Target, a sulfatase-modifying factor enzyme-like domain protein from a Bdellovibrionales bacterium: MPEIMAFPTTQIIYKTIAELANKRFPQKYQIDPDPSYFKGDTRPVEMVSYEDAEEWVDALNDLSEAGEPALQSLIPDHKKGMRYRAFITEAQREYLMQKAKTEDGDSIDEMIKRNDIEKLKQYAAYGRSVDDGTVPIDQLKPLFIDGNPFYGLSGNVWEWIQDAWDGISPLKGGIDPVGTEGPNRVLRGGSWICAAFFLRSDFRHLVSPGNRSSYIGIRLARTAK

Starting design, a 63-residue minibinder: MRIEIFLNGKKIMEIIFDGYQMIIEEDGELTEEELNISEEIFKEEDEEKIEEFLKERGIEFRR

Computed backbone of the complex, before any changes:
């Protein structure tokens, strides 16, 4: 089981890794280190396509193999040679959404069904204007899976998922299923622009892998040791 | 269930209910005008409100 990061990739992490990779591997990488529309070091990075994220994580992996010392301060528990992925699978995302609860046992879906707006807004940035946008991830309360915190699983930014969609075949859970075909990629979780309806665990948004929007970001994962 | 959404005779997205989840799929890379429609859909509170939005704006859709 891969280790999934507690929060969406922040702008400072994205920027610092892009800058390090551009400097260290200048013939391989020319990554825009500051793509996001809503600026803030601890806001999620956004305006990153699926394709941008693939390139960025390749750069992170090259830095990891090279033993770049800055990674230890940027990524919790980083060790040289760890392998990262920009995306989790649909199955992994479904697991997170089914298991993640507030300290007093609420899921996102339960808060939505109950229309508990005041509580839901503590865990999810949603229903916001274009003047407000994303929020810094450290302003959100975590959900927990077995005592492990996860921030912004719903709202703030849609998160790219590894699986492709062909427009025909249903995406289904199962032991390690990965959809790899089709022109589109999956987004999960909803974003700052969404009504609460779209934060539901059973909702998907499918878009072109080249899409860049102020409401789309990523959540890093890595191979378990 | 499937609802196809059109702008100026071109399919721009569709809404799919596959029995387990609700999906909104964009049809290729959308123009700024088409993205604005997508963003307005995300502000709606439920499926009925999405359909009302489409009707009120005169946006063509097909079941």
């Amino acid at each position: 089981m891969p280790e999934i990061m507690a929060f969406p990739t922040t702008q400072i992490i994205y920027k610092t890794i892009a800058e390090l990779a551009n400097k260290r591997f200048p013939q391989k990488y020319q990554i825009d280190p500051d793509p996001s529309y809503f600026k803030g070091d601890t806001r999620p990075v956004e305006m990153v396509s699926y394709e941008d994220a693939e390139e960025w994580v390749d750069a992170l992996n090259d830095l990891s193999e090279a033993g770049e010392p800055a990674l230890q301060s940027l990524i919790p528990d980083h060790k040289k040679g760890m392998r990262y992925r920009a995306f989790i699978t649909e199955a992994q995302r479904e697991y997170l959404m089914q298991k993640a609860k507030t300290e007093d046992g609420d899921s996102i879906d339960e808060m939505i069904k109950r229309n508990d707006i005041e509580k839901l807004k503590q865990y999810a940035a949603y229903g916001r204007s274009v003047d407000d946008g994303t929020v810094p991830i450290d302003q959100l309360k975590p959900l927990f899976i077995d005592g492990n915190p996860f921030y912004g699983l719903s709202g703030n930014v849609w998160e790219w998922i590894q699986d492709a969609w062909d427009g025909i075949s249903p995406l289904k859970g199962g032991i390690d299923p990965v959809g790899t075909e089709g022109p589109n990629r999956v987004l999960r979780g909803g974003s700052w622009i969404c009504a609460a309806f779209f934060l539901r665990s059973d909702f998907r948004h499918l878009v072109s892998p080249g899409n860049r929007s102020s409401y789309i970001g990523i959540r890093l994962a890595r191979t378990a040791k | 269930m499937r609802i196809e959404i059109f702008l100026n005779g071109k399919k721009i997205m569709e809404i799919i209910f596959d029995g387990y989840q609700m999906i909104i799929e964009e049809d290729g890379e959308l123009t700024e005008e088409e993205l604005n429609i997508s963003e307005e859909i995300f502000k709606e509170e439920d499926e009925e409100k999405i359909e009302e939005f489409l009707k009120e704006r005169g946006i063509e859709f097909r079941r």

The site centres on a target strand, R204 to V207, which pairs backbone to backbone with the binder's third strand. Beside it, target W158, C194, F198 and H205 surround F42 of the binder's first helix. Below, residues numbered up to 63 are the binder's, and higher numbers are the target's. Every structure and effect here comes from computational prediction, and none has been measured.

## Variant 1

Q: What does G28→H + D46→Y do to the starting design?

A: It is predicted to be strongly deleterious. G28 and D46 sit in loops, only grazing target S208 and F197, yet the variant cannot be placed reliably on the target. Larger rings may crowd these edges or disturb the loops. The starting design stays.

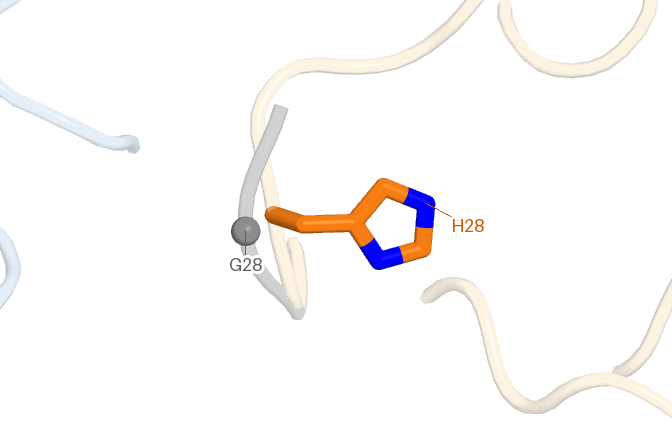
G28→H, with no target residue near enough to draw; close-ups show the old side chain in gray, the new in orange and target residues in blue. These views use one predicted model apiece and draw its polar contacts as dashes; the discussion ignores those that don't recur across predictions.

## Variant 2

Q: How does L35→K, in the first helix, affect binding?

A: It is predicted to strengthen binding. Leucine merely brushes target N211 and Y215, whereas lysine hydrogen-bonds to the backbone of R212. A long side chain ending in a donor seems to suit this polar loop. This becomes the best design so far.

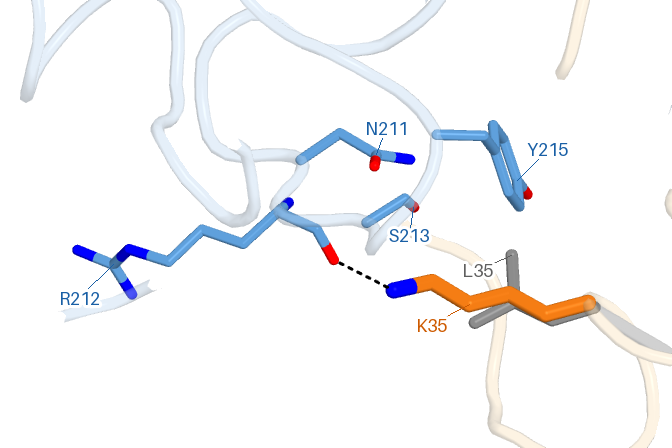
L35→K beside target N211, R212, S213 and Y215.

## Variant 3

Q: What follows from F42→Y + E45→D?

A: The pair is predicted to weaken binding. Tyrosine keeps the contacts of F42, reaches target I193 and Y215, and hydrogen-bonds to W158 and H205. Loop position 45 stays marginal. The added contacts do not explain the loss, though burying a hydroxyl may cost more than its bonds repay. Neither mutation is kept.

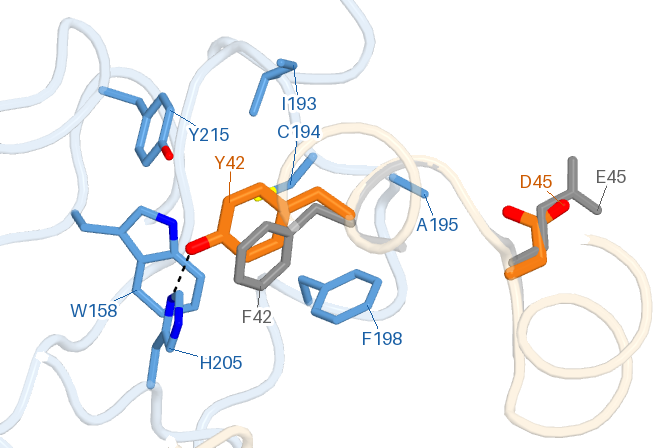
F42→Y + E45→D, with target W158, I193, F198, H205 and Y215.

## Variant 4

Q: How does the design fare with K35→F + F42→V?

A: Predicted binding is much weaker, and no dependable complex emerges. Phenylalanine cannot donate the bond that K35 makes to target R212, and valine is probably too small for the pocket between W158 and F198. Either could be responsible, and both are dropped.

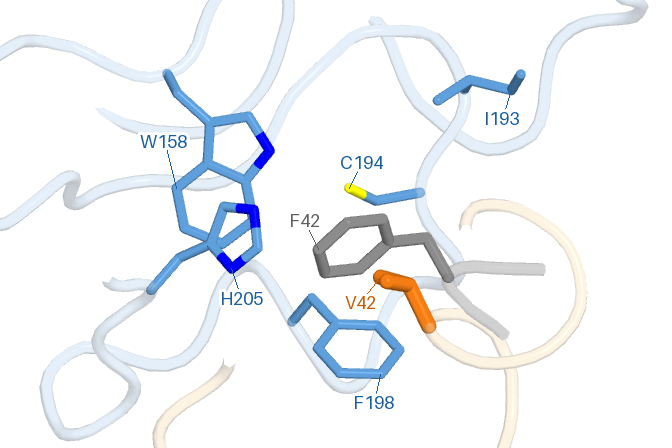
F42→V among target W158, I193, C194, F198 and H205.

## Variant 5

Q: And if the pair is E25→V + F42→V?

A: This too is predicted to be strongly deleterious, with the binder's placement uncertain. Strand residue E25 lies against target W165 and L206 and hydrogen-bonds to N184, which a valine side chain cannot do. The recurrence of F42→V casts suspicion on it without isolating it.

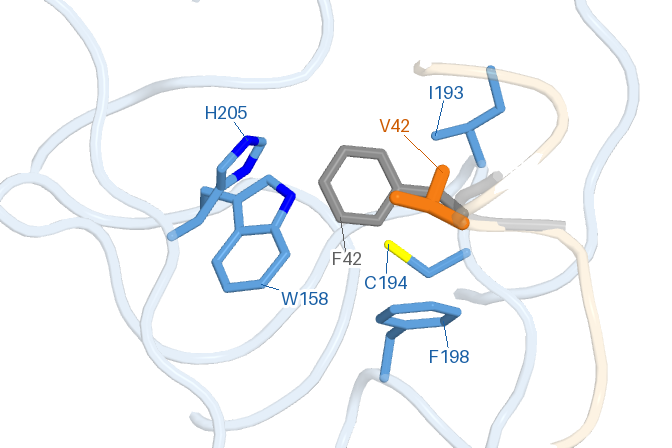
F42→V facing target W158, F198 and H205.

## Variant 6

Q: What does I24→V + E25→I do on the pairing strand?

A: It is predicted to weaken binding. The backbone pairing survives, but the shorter V24 no longer reaches target F198. I25 keeps L206 while losing W165 and the bond to N184, which binder D27 picks up. Thinner packing may explain the loss, and the pair is discarded.

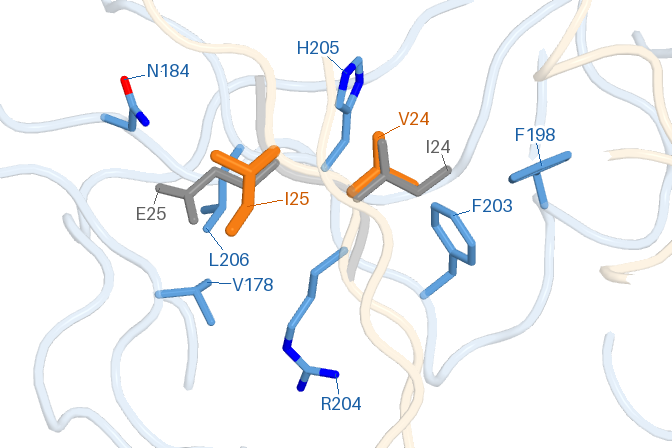
I24→V + E25→I near target N184, F198, F203, H205 and L206.

## Variant 7

Q: What is the effect of E26→D + K35→L?

A: The combination is predicted to be deleterious. Loop residue E26 hydrogen-bonds to target N184, H205, L206 and N211, while the shorter aspartate here only skims V207. L35 gives up the R212 bond, and I24 loses F198. Restoring leucine undoes an earlier gain, so aspartate's share is unclear. The L35→K design remains the best so far.

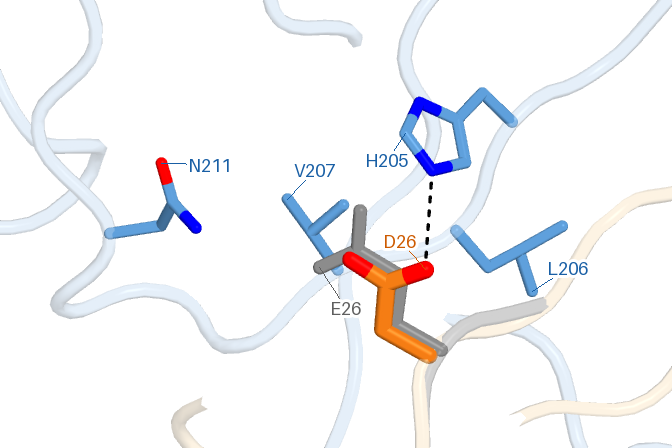
E26→D beside target H205, L206, V207 and N211.

## Variant 8

Q: How does Q21→R + D46→L turn out?

A: It is predicted to weaken binding sharply, leaving no trustworthy arrangement. Strand residue Q21 hydrogen-bonds to target R204, and loop residue D46 lies at the fringe near F197. Both variants that replace D46 fare badly, hinting at a structural role, but each carries a second mutation.

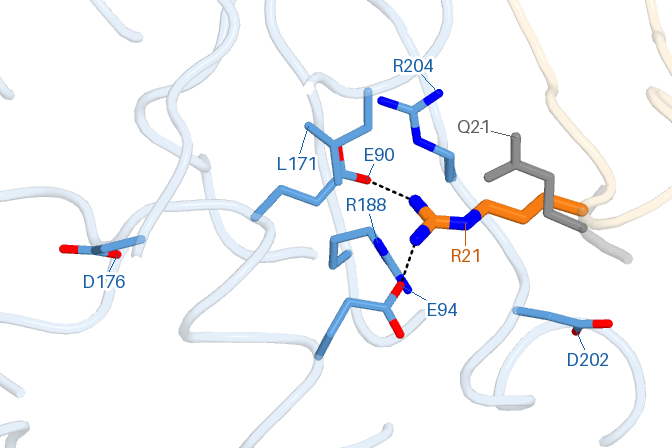
Q21→R with target residues including R188, D202 and R204.

## Variant 9

Q: What happens with E26→V + K43→Y?

A: The pair is predicted to be strongly deleterious, and the model finds no convincing fit. Valine cannot make the side-chain bonds of E26 to target H205 and N211, while tyrosine puts a bulky ring where helix residue K43 rests against I193. Either may contribute, and neither is kept.

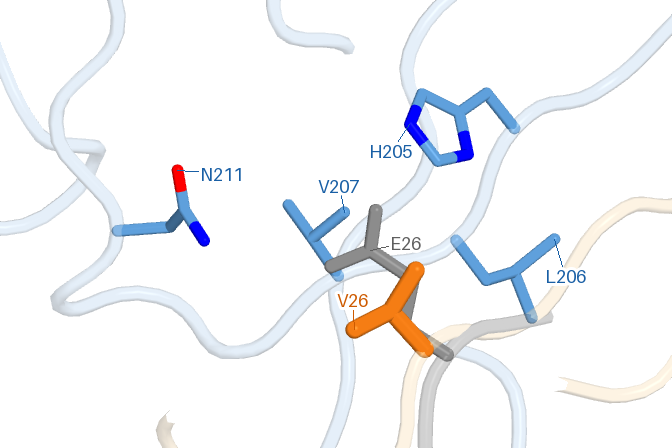
E26→V near target H205, L206, V207 and N211.

## Variant 10

Q: What comes of E26→D + K55→R?

A: This pair is predicted to be beneficial. The binder shifts, and D26 trades the bonds of glutamate for one to target S208. Binder Y20 now lies against F197, R200 and D202, while Q21 loses its bond to R204 and M22 leaves F197 and D202. Position 55, in the second helix, has no lasting target contact either way.

Unlike variant 7, this design retains K35, so the value of aspartate probably depends on its context. Both mutations carry forward in the new best design so far.

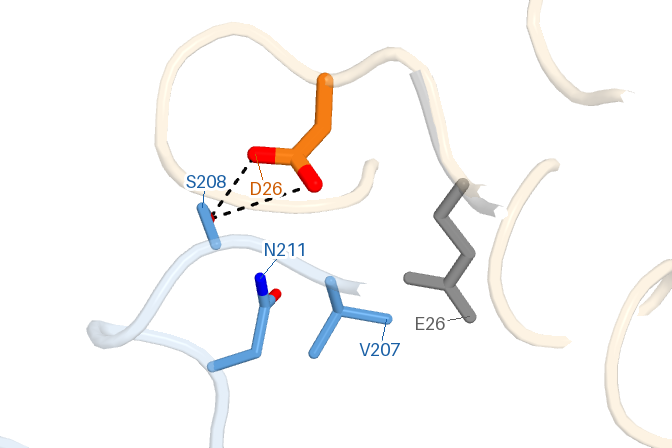
E26→D with target V207, S208 and N211, the old binder overlaid on the new pose.

## Variant 11

Q: In this arrangement, what does Q21→R + E25→Q do?

A: Predicted binding becomes much weaker. The binder moves again, taking position 21 from light contact with target F203, R204 and L206 to lie against D202, close to the like charge of R204. Q25 gains L206 and new backbone bonds form, but Y20 loses F197, R200 and D202. That loss and repulsion in this pose plausibly outweigh the gains, and the pair is dropped.

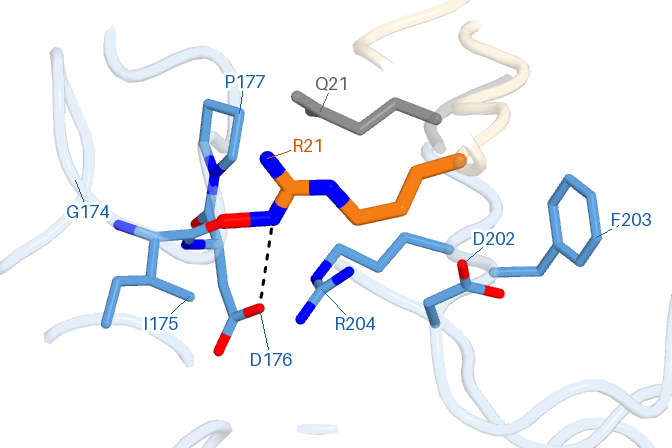
Q21→R near target D176, D202, F203 and R204, the old binder overlaid on the new pose.

## Variant 12

Q: How does I16→L + E29→Y affect the design?

A: It is predicted to be strongly deleterious. Position 16, in the second strand, loses a faint contact with target L171. Loop position 29 still grazes S208 but no longer N211. Such small changes do not explain the result.

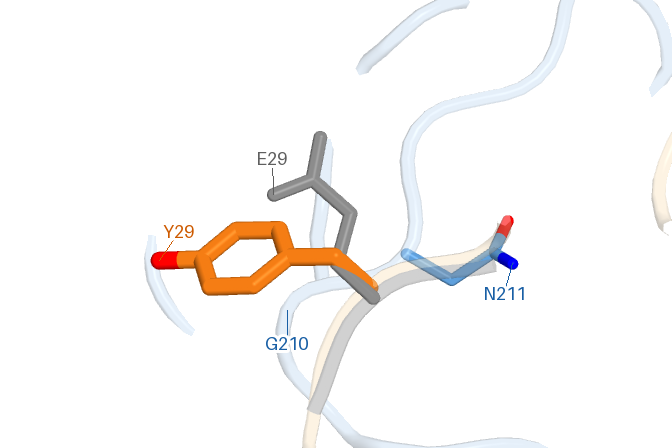
E29→Y beside target G210 and N211.

## Variant 13

Q: What about M22→A + E45→R?

A: These are predicted to weaken binding greatly, with no reliable placement of the binder. M22 covers target F203 and H205 while its backbone pairs with R204 and L206. Alanine offers less surface and favors strands less, a plausible cause, although reversing the charge at peripheral position 45 could also matter.

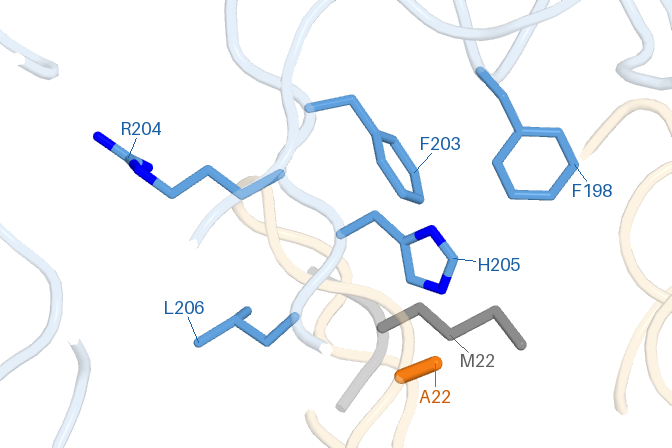
M22→A with target F198, F203, R204, H205 and L206.

## Variant 14

Q: What does I41→V do by itself?

A: It is predicted to be strongly deleterious. Both side chains make only glancing contact with target F198, so the interface gives no explanation. The lost methyl group may help support the helix that presents F42. Isoleucine stays.

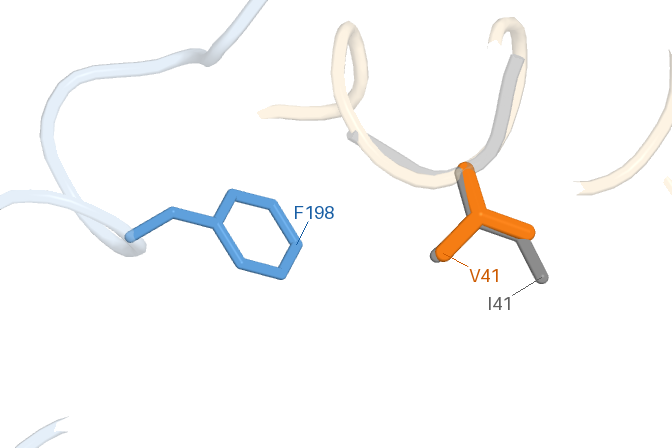
I41→V next to target F198.

## Variant 15

Q: How does K35→Y + F42→Y fare?

A: Much weaker binding is predicted, and the complex is no longer well defined. K35 now only brushes target R212, while F42 nestles among W158, I193, C194, F198, H205 and Y215. As in variant 3, the pocket may disfavor a hydroxyl, but the ring at 35 could share the blame. Neither is kept.

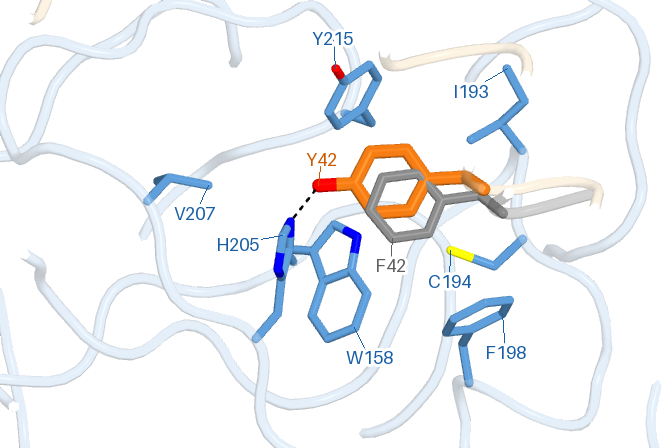
F42→Y among target W158, I193, F198, H205 and Y215.

## Variant 16

Q: What results from Q21→R + S38→E?

A: The pair is predicted to strengthen binding. R21, in place of a lightly engaged glutamine, stretches along target W165, G167 and R204 and hydrogen-bonds to the G167 backbone. In the first helix, S38 has no stable contact, whereas the longer glutamate lies against H205 and Y215 and hydrogen-bonds to both. Binder I23 gains G167, and I24 gains N184 and L206.

Since Q21→R also appears in variants 8 and 11, its worth seems to depend on pose and partner. Both mutations are kept, with neither isolated as the cause.

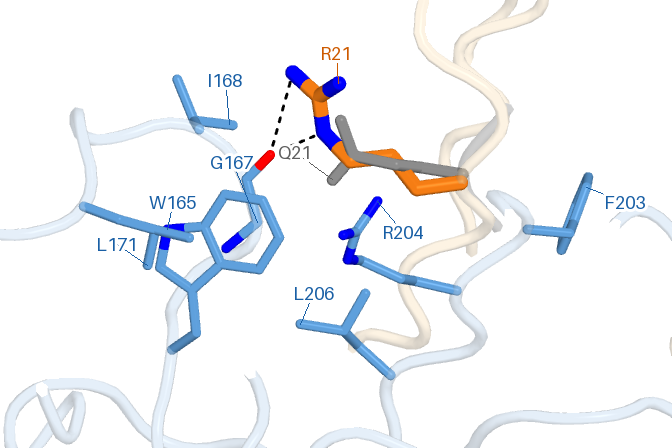
Q21→R with target W165, G167, I168 and R204.

## The final design

The best design overall carries Q21→R + E26→D + L35→K + S38→E + K55→R. Its modelled interface is confident, and it is predicted to bind far more strongly than the start.

Final sequence: MRIEIFLNGKKIMEIIFDGYRMIIEDDGELTEEEKNIEEEIFKEEDEEKIEEFLRERGIEFRR

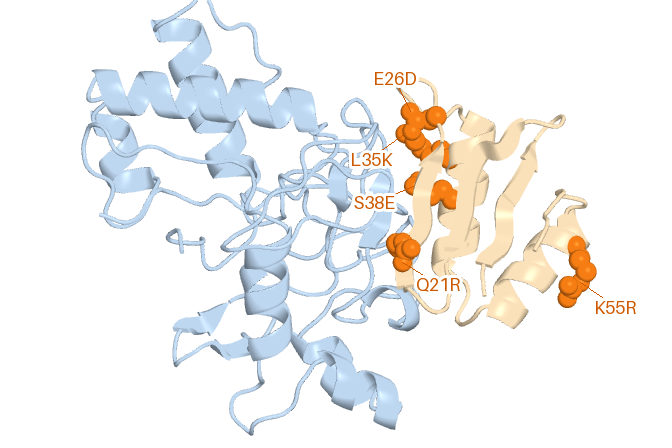
The whole final complex, with the target pale blue, the binder pale orange and side chains that differ from the start as orange spheres.

## What this target wants

The predictions favor a binder strand, Y20 to I24, paired with target R204 to L206. It presents an aromatic ring at 20 toward F197 and R200, and sizeable hydrophobic side chains at 22 to 24 over F203, H205 and L206. On the helix, they favor phenylalanine at 42 in the W158 and F198 pocket, with isoleucine beside it at 41.

Around this core, they favor polar groups that reach a partner: K35 to the target R212 backbone, E38 to H205 and Y215, and, depending on context, D26 to S208 and N211 and R21 to G167.

They disfavor valine at 41 and, on evidence from paired mutations only, valine or tyrosine at 42, shorter side chains at 22 and 24, aromatic rings at 28, 29 and 35, and replacing D46.